The target is a Roadblock/LAMTOR2 domain-containing protein from Rubrobacter xylanophilus. Its binding site combines an exposed strand edge, the adjoining loops and a largely hydrophobic helix face.

Target sequence: MTEKSGEREGRDLEQVLADLRALSPDIRSCAVLTREGKLLGTSHPEGVDRERVQAMLGALTGLLDGVARENGKERVVQARVRADGGYVLVVRMEGGAALAAITGLDARLGLALYDMRNARAEIERAIEEVAR

Starting minibinder, 93 residues: SEFELEIEFDSGLIIHLEASERKKGRYRFRIRIRDEEFEVEIEREDGEITYRFRRGGSKPVTITVDAEDNIEDFILQALAYAIFIARKYLEKH

The binder's first strand pairs with the target backbone from R75 to R82, while its helix lies across target L63, V67, E70 and N71. All structures and shifts in binding described here are computed, and none has been checked by experiment. Each variant is made from the working design, the best one so far, and compared with it.

## Variant 1

Problem: What does E4→L/E8→L/D10→I do along the binder's first strand and following loop?

Solution: Predicted affinity decreases. The backbone pairing survives, but position 4 loses its salt bridge to target R82, and position 10 its side-chain hydrogen bond to the backbone of target R75. Added packing against target V77 and Q78 apparently fails to compensate.

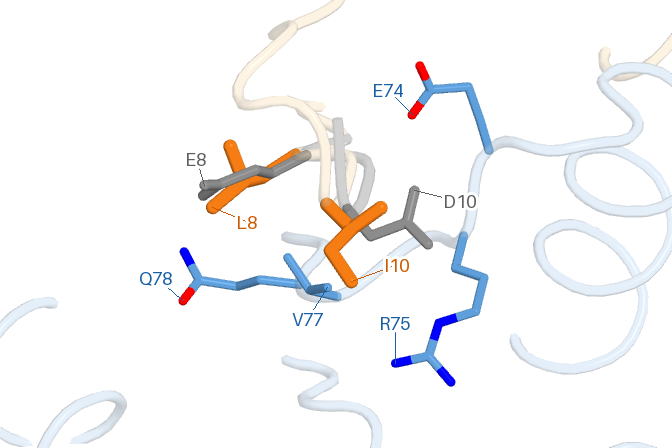
E8→L/D10→I beside target R75, V77 and Q78, with old side chains gray, new ones orange and target residues blue. Each close-up shows one of several predicted models, with close polar atoms joined by dashes; the text follows the consensus of the predictions, so the two can differ.

## Variant 2

Problem: What follows from F9→Y in the first strand?

Solution: Predicted binding is unchanged, and F9 stays. Tyrosine rests against target V67, E74 and V76 as phenylalanine does, and also meets R75. The shared ring seems to do the work.

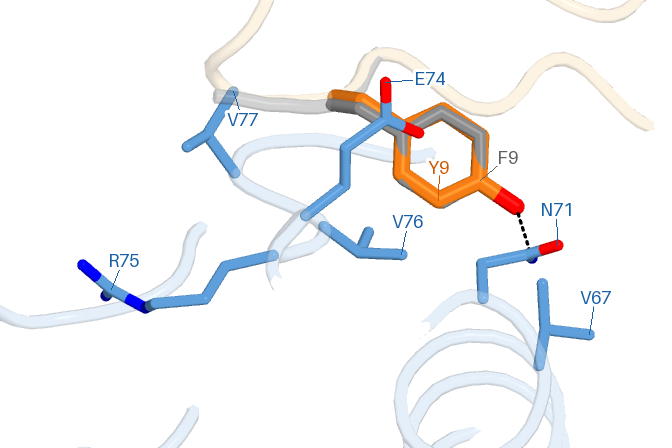
F9→Y among target V67, E74, R75 and V76.

## Variant 3

Problem: How does the strand respond to E4→Y/F9→D?

Solution: The variant comes out far behind in the prediction, with no reliable bound arrangement. It removes both the acid paired with target R82 and the ring covering target V67 and V76, and either loss could contribute.

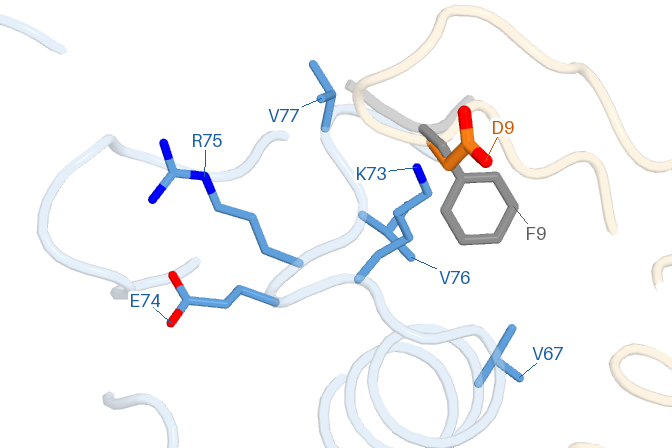
F9→D with target V67, E74, R75 and V76.

## Variant 4

Problem: What happens with A80→E in the binder's helix?

Solution: Predicted affinity increases, and E80 joins the working design. Alanine touches target V67, whereas glutamate lies against target L63 and G66. It forms no salt bridge, so the gain may come from fitting over the space that glycine leaves on the helix surface.

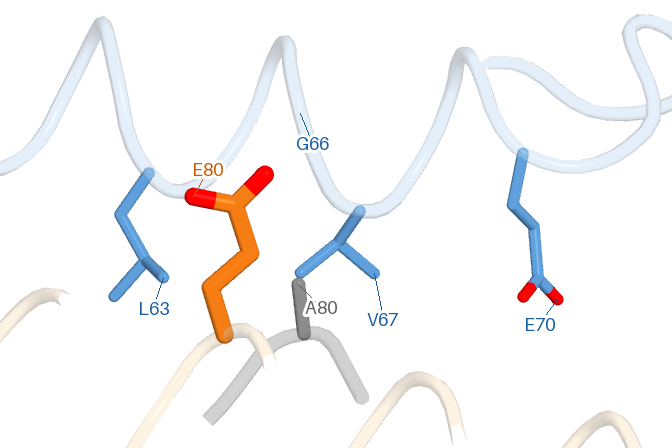
A80→E facing target L63, G66, V67 and E70.

## Variant 5

Problem: How does E6→Q/D10→R fare in the strand and loop?

Solution: Predicted binding is sharply reduced. Position 6 gives up its salt bridge to target R80. Arginine at 10 reaches target V77 and E94, but loses aspartate's hydrogen bond to the backbone of target R75 and brings positive charge near that arginine. Repulsion is a plausible part of the cost.

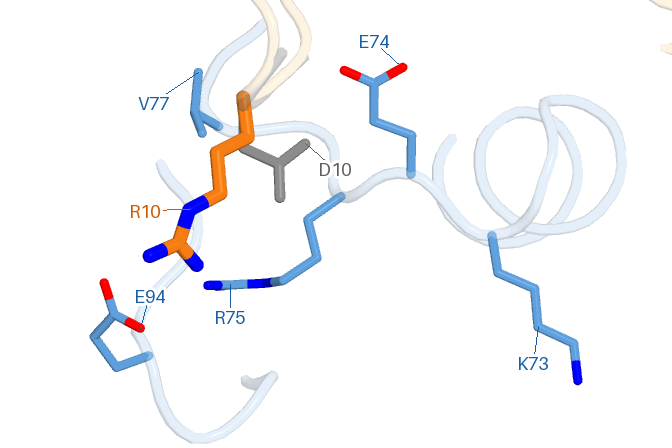
D10→R near target R75, V77 and E94.

## Variant 6

Problem: What comes of E8→D/L76→F/R87→L, spanning strand and helix?

Solution: It comes out ahead in the prediction, and all three changes are kept. The shorter D8 hydrogen-bonds to target Q78. Where L76 meets only target A59, F76 covers A59, L60 and L63, a hydrophobic patch suited to a broad ring. Position 87 trades a salt bridge to target E74 and a hydrogen bond to the V67 backbone for packing against N71. No single change can be credited.

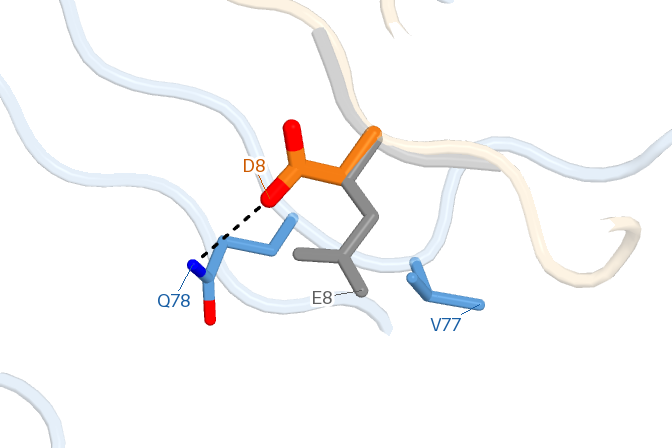
E8→D alongside target V77 and Q78.

## Variant 7

Problem: What is the effect of E6→F in the strand?

Solution: Predicted affinity holds level, so E6 remains. The ring lies against target R80 in place of the salt bridge, and the backbone pairing persists. One interaction may roughly replace the other.

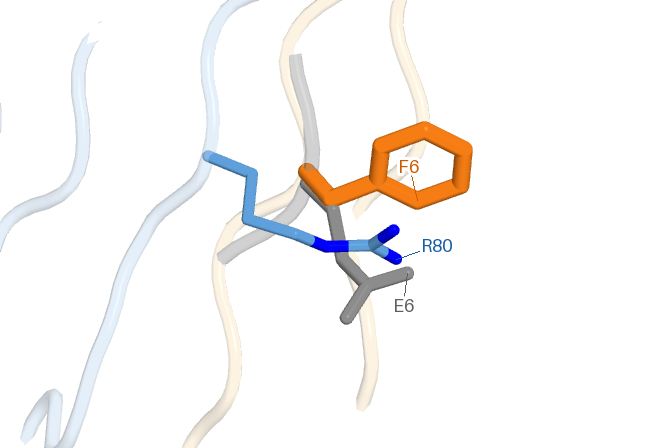
E6→F next to target R80.

## Variant 8

Problem: What does F9→D do by itself?

Solution: Predicted affinity decreases steeply, and the binder can no longer be placed with confidence. F9 normally nestles among target V67, E74, R75 and V76. Aspartate probably leaves the valines uncovered and puts negative charge near E74. This change could be enough to account for variant 3.

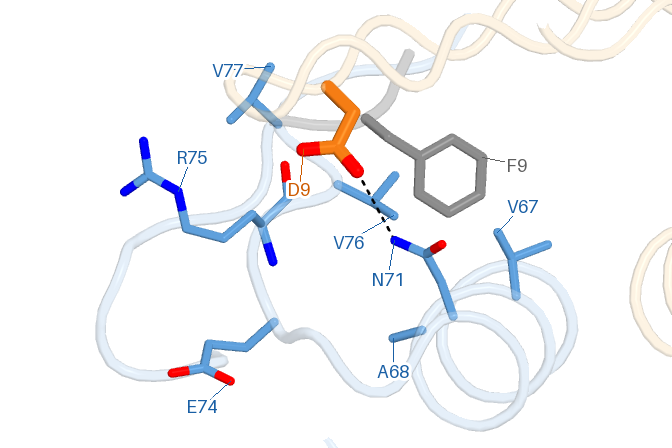
F9→D amid target V67, E74, R75 and V76.

## Variant 9

Problem: Where does F3→R/E4→L/E72→Q, in strand and helix, leave the design?

Solution: Far behind in the prediction. F3 sits against target V81, while its replacement only grazes target R82, A83 and D84. Salt bridges from binder E4 to target R82 and from binder E72 to target R52 also disappear, so lost packing and lost charge pairing cannot be separated.

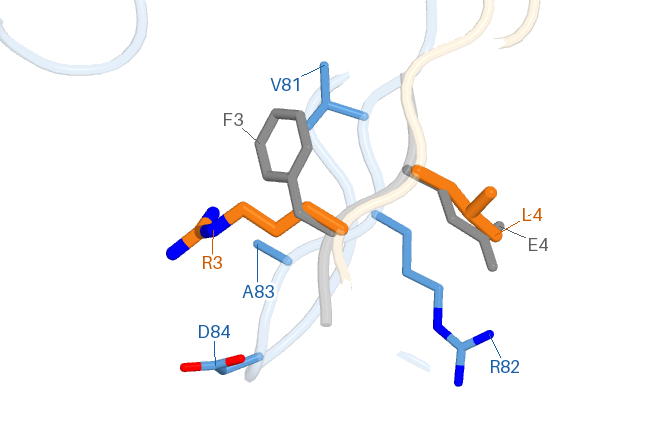
F3→R/E4→L by target V81, R82, A83 and D84.

## Variant 10

Problem: How does the helix take E72→Y/F84→E?

Solution: Predicted binding is reduced. Position 72 exchanges its salt bridge with target R52 for contact with target M56. Position 84 still touches target E70, but now sets acid against acid. Either shift in charge could be responsible.

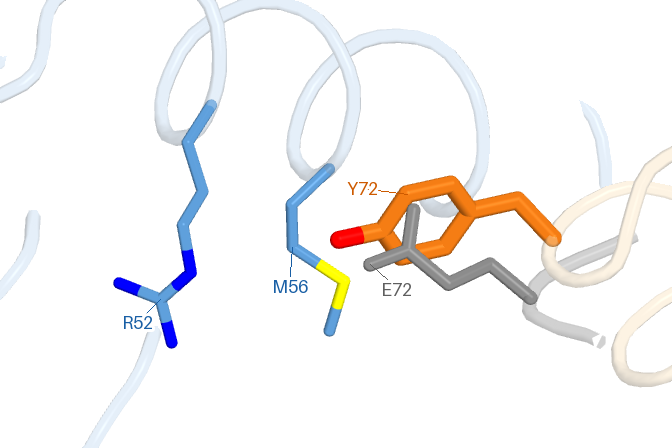
E72→Y with target R52 and M56.

## Variant 11

Problem: What results from E4→D/L13→E in the first two strands?

Solution: The prediction is about even, and neither change is kept. D4 preserves the salt bridge to target R82. Position 13, previously in marginal contact, gains a hydrogen bond to target N71 but approaches the like charge of target E74, effects that may cancel.

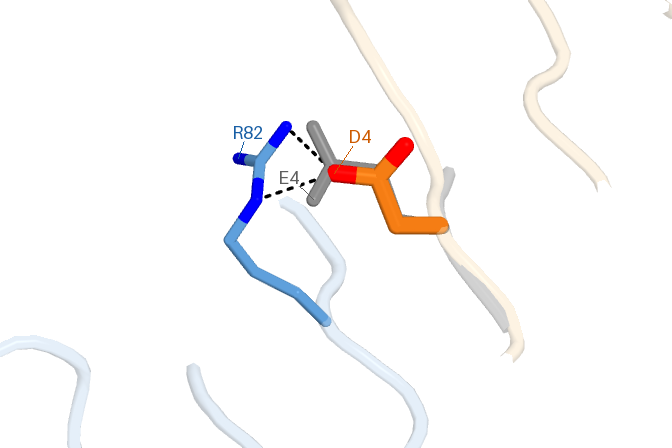
E4→D opposite target R82.

## Variant 12

Problem: What does L5→I/F76→M/L79→Y do across strand and helix?

Solution: Predicted affinity decreases greatly. I5 gains firmer contact with target V81, but M76 loses the ring's contact with target L60. Y79 meets target L63 as leucine does, though its bulk and hydroxyl may fit poorly. These modest contact differences do not fully explain so large a drop.

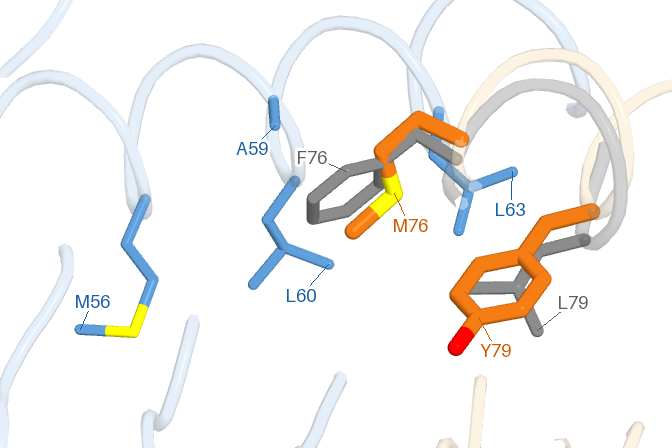
F76→M/L79→Y against target M56, A59, L60 and L63.

## Variant 13

Problem: How does the helix pair L79→Y/E80→R compare?

Solution: This variant comes out behind in the prediction. Y79 again touches target L63. The binder's new arginine loses glutamate's packing against target L63 and G66 and sits near positively charged target R69. That looks unfavorable, although the tyrosine may share the blame.

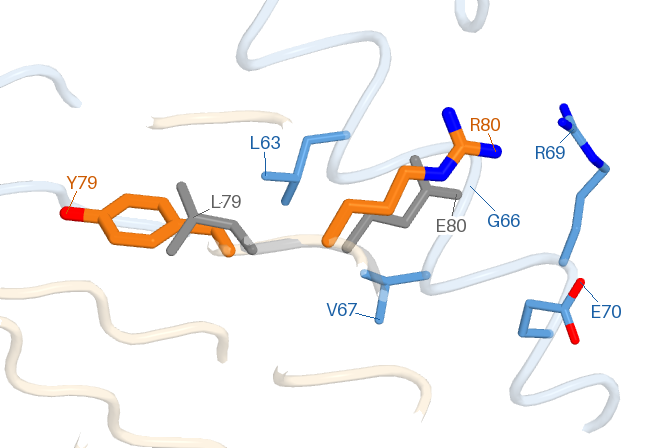
L79→Y/E80→R near target L63, G66 and R69.

## Variant 14

Problem: What follows from D10→S/F84→L/K92→N in loop and helix?

Solution: Predicted binding is essentially unchanged, and the working design stands. S10 keeps the backbone pairing with target R75 without aspartate's extra hydrogen bond. L84 retains contact with target E70 and adds V67, while position 92 has no lasting target contact either way. Neutral replacements appear tolerable in this combination.

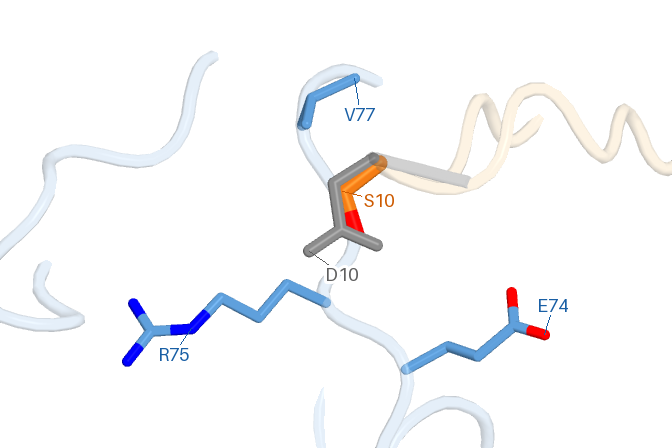
D10→S beside target E74, R75 and V77.

## Variant 15

Problem: What happens when the helix carries E80→K/F84→R?

Solution: Predicted affinity decreases. K80 touches target L63 but no longer G66, and R84 rests against target E70, as phenylalanine does, without forming a salt bridge. Removing binder E80 relieves a like-charge approach to target E70, yet the lost fit over G66 may matter more.

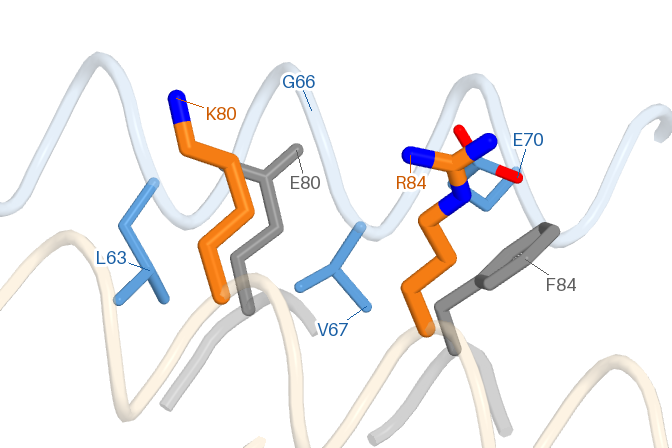
E80→K/F84→R facing target L63, G66, V67 and E70.

## Variant 16

Problem: How does Y27→W/F84→N fare, in the third strand and the helix?

Solution: Predicted binding is improved, and both changes enter the working design. Neither residue at 27 makes sustained target contact. N84 lies against target E70 like the ring before it, and a small polar amide may suit that acidic neighbor. Elsewhere, binder F3 and E6 gain packing with target A83 and R80, respectively, while binder E4 loses its salt bridge to target R82. The contacts leave the cause of the gain unclear.

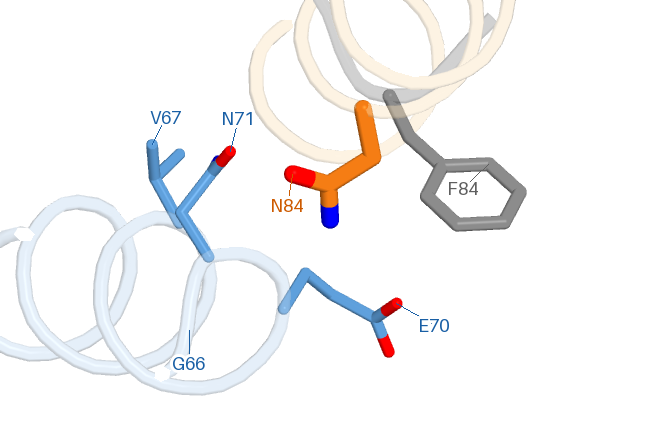
F84→N by target G66, V67, E70 and N71.

## Variant 17

Problem: What does the strand change E6→Q do alone?

Solution: It draws level in the prediction and is not adopted. Glutamine keeps the backbone pairing with target R80 but loses the side-chain packing. This hints that D10→R is the larger liability in variant 5, although E6 has a salt bridge to lose there and none here.

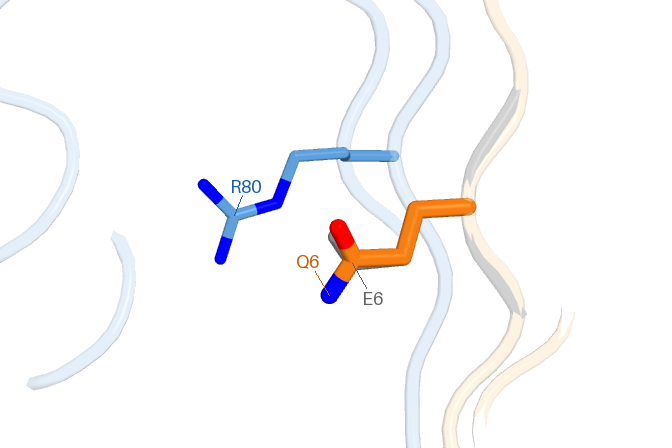
E6→Q alongside target R80.

## Variant 18

Problem: What is the effect of F3→V near the start of the strand?

Solution: Predicted binding is reduced, so F3 stays. Phenylalanine covers target V81 and A83, whereas valine only brushes V81 and R82. Although hydrophobic, it seems too short, and the return of binder E4's salt bridge does not make up the difference.

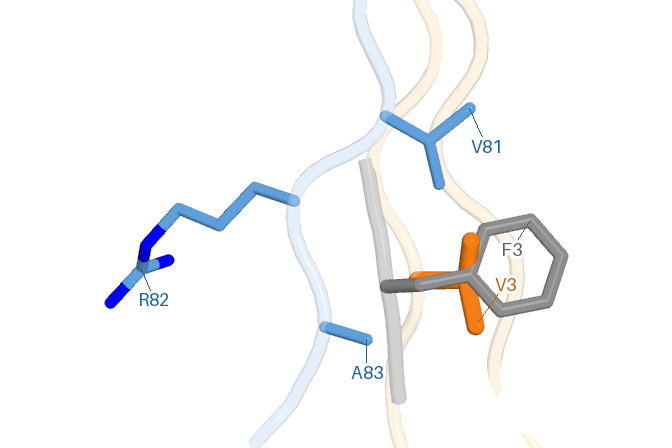
F3→V with target V81, R82 and A83.

## The final design

The best design is variant 16, carrying E8→D/Y27→W/L76→F/A80→E/F84→N/R87→L. It comes out far ahead of the start in the prediction, with a confidently modelled interface.

Final sequence: SEFELEIDFDSGLIIHLEASERKKGRWRFRIRIRDEEFEVEIEREDGEITYRFRRGGSKPVTITVDAEDNIEDFIFQALEYAINIALKYLEKH

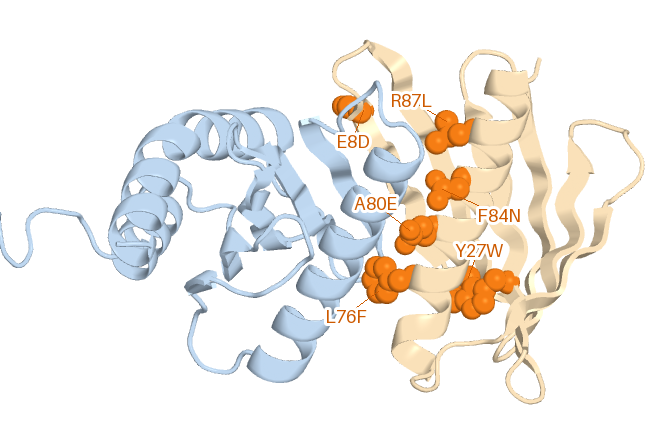
The final complex, with the target pale blue, the binder pale orange and side chains that differ from the start as orange spheres.

## What this target wants

The predictions favor a binder strand that pairs with the target backbone from R75 to R82, anchored by two rings: phenylalanine at binder position 3, over target V81 and A83, and phenylalanine or tyrosine at 9, against target V67 and V76. Binder position 6 is permissive, accepting glutamate, glutamine or phenylalanine.

On the binder's helix, the clearest preference is glutamate at 80, lying over target L63 and G66. Evidence from combined changes also supports binder F76 and L79 on the hydrophobic patch around target L63, N84 beside target E70, L87 against target N71 and, in the strand, D8 bonded to target Q78.

The predictions disfavor aspartate at binder position 9 and a short side chain at 3. Less certainly, since these come with other changes, they argue against arginine at 3, leucine at 4, tyrosine at 79, positive charge at 10 or 80, and an acid at 84.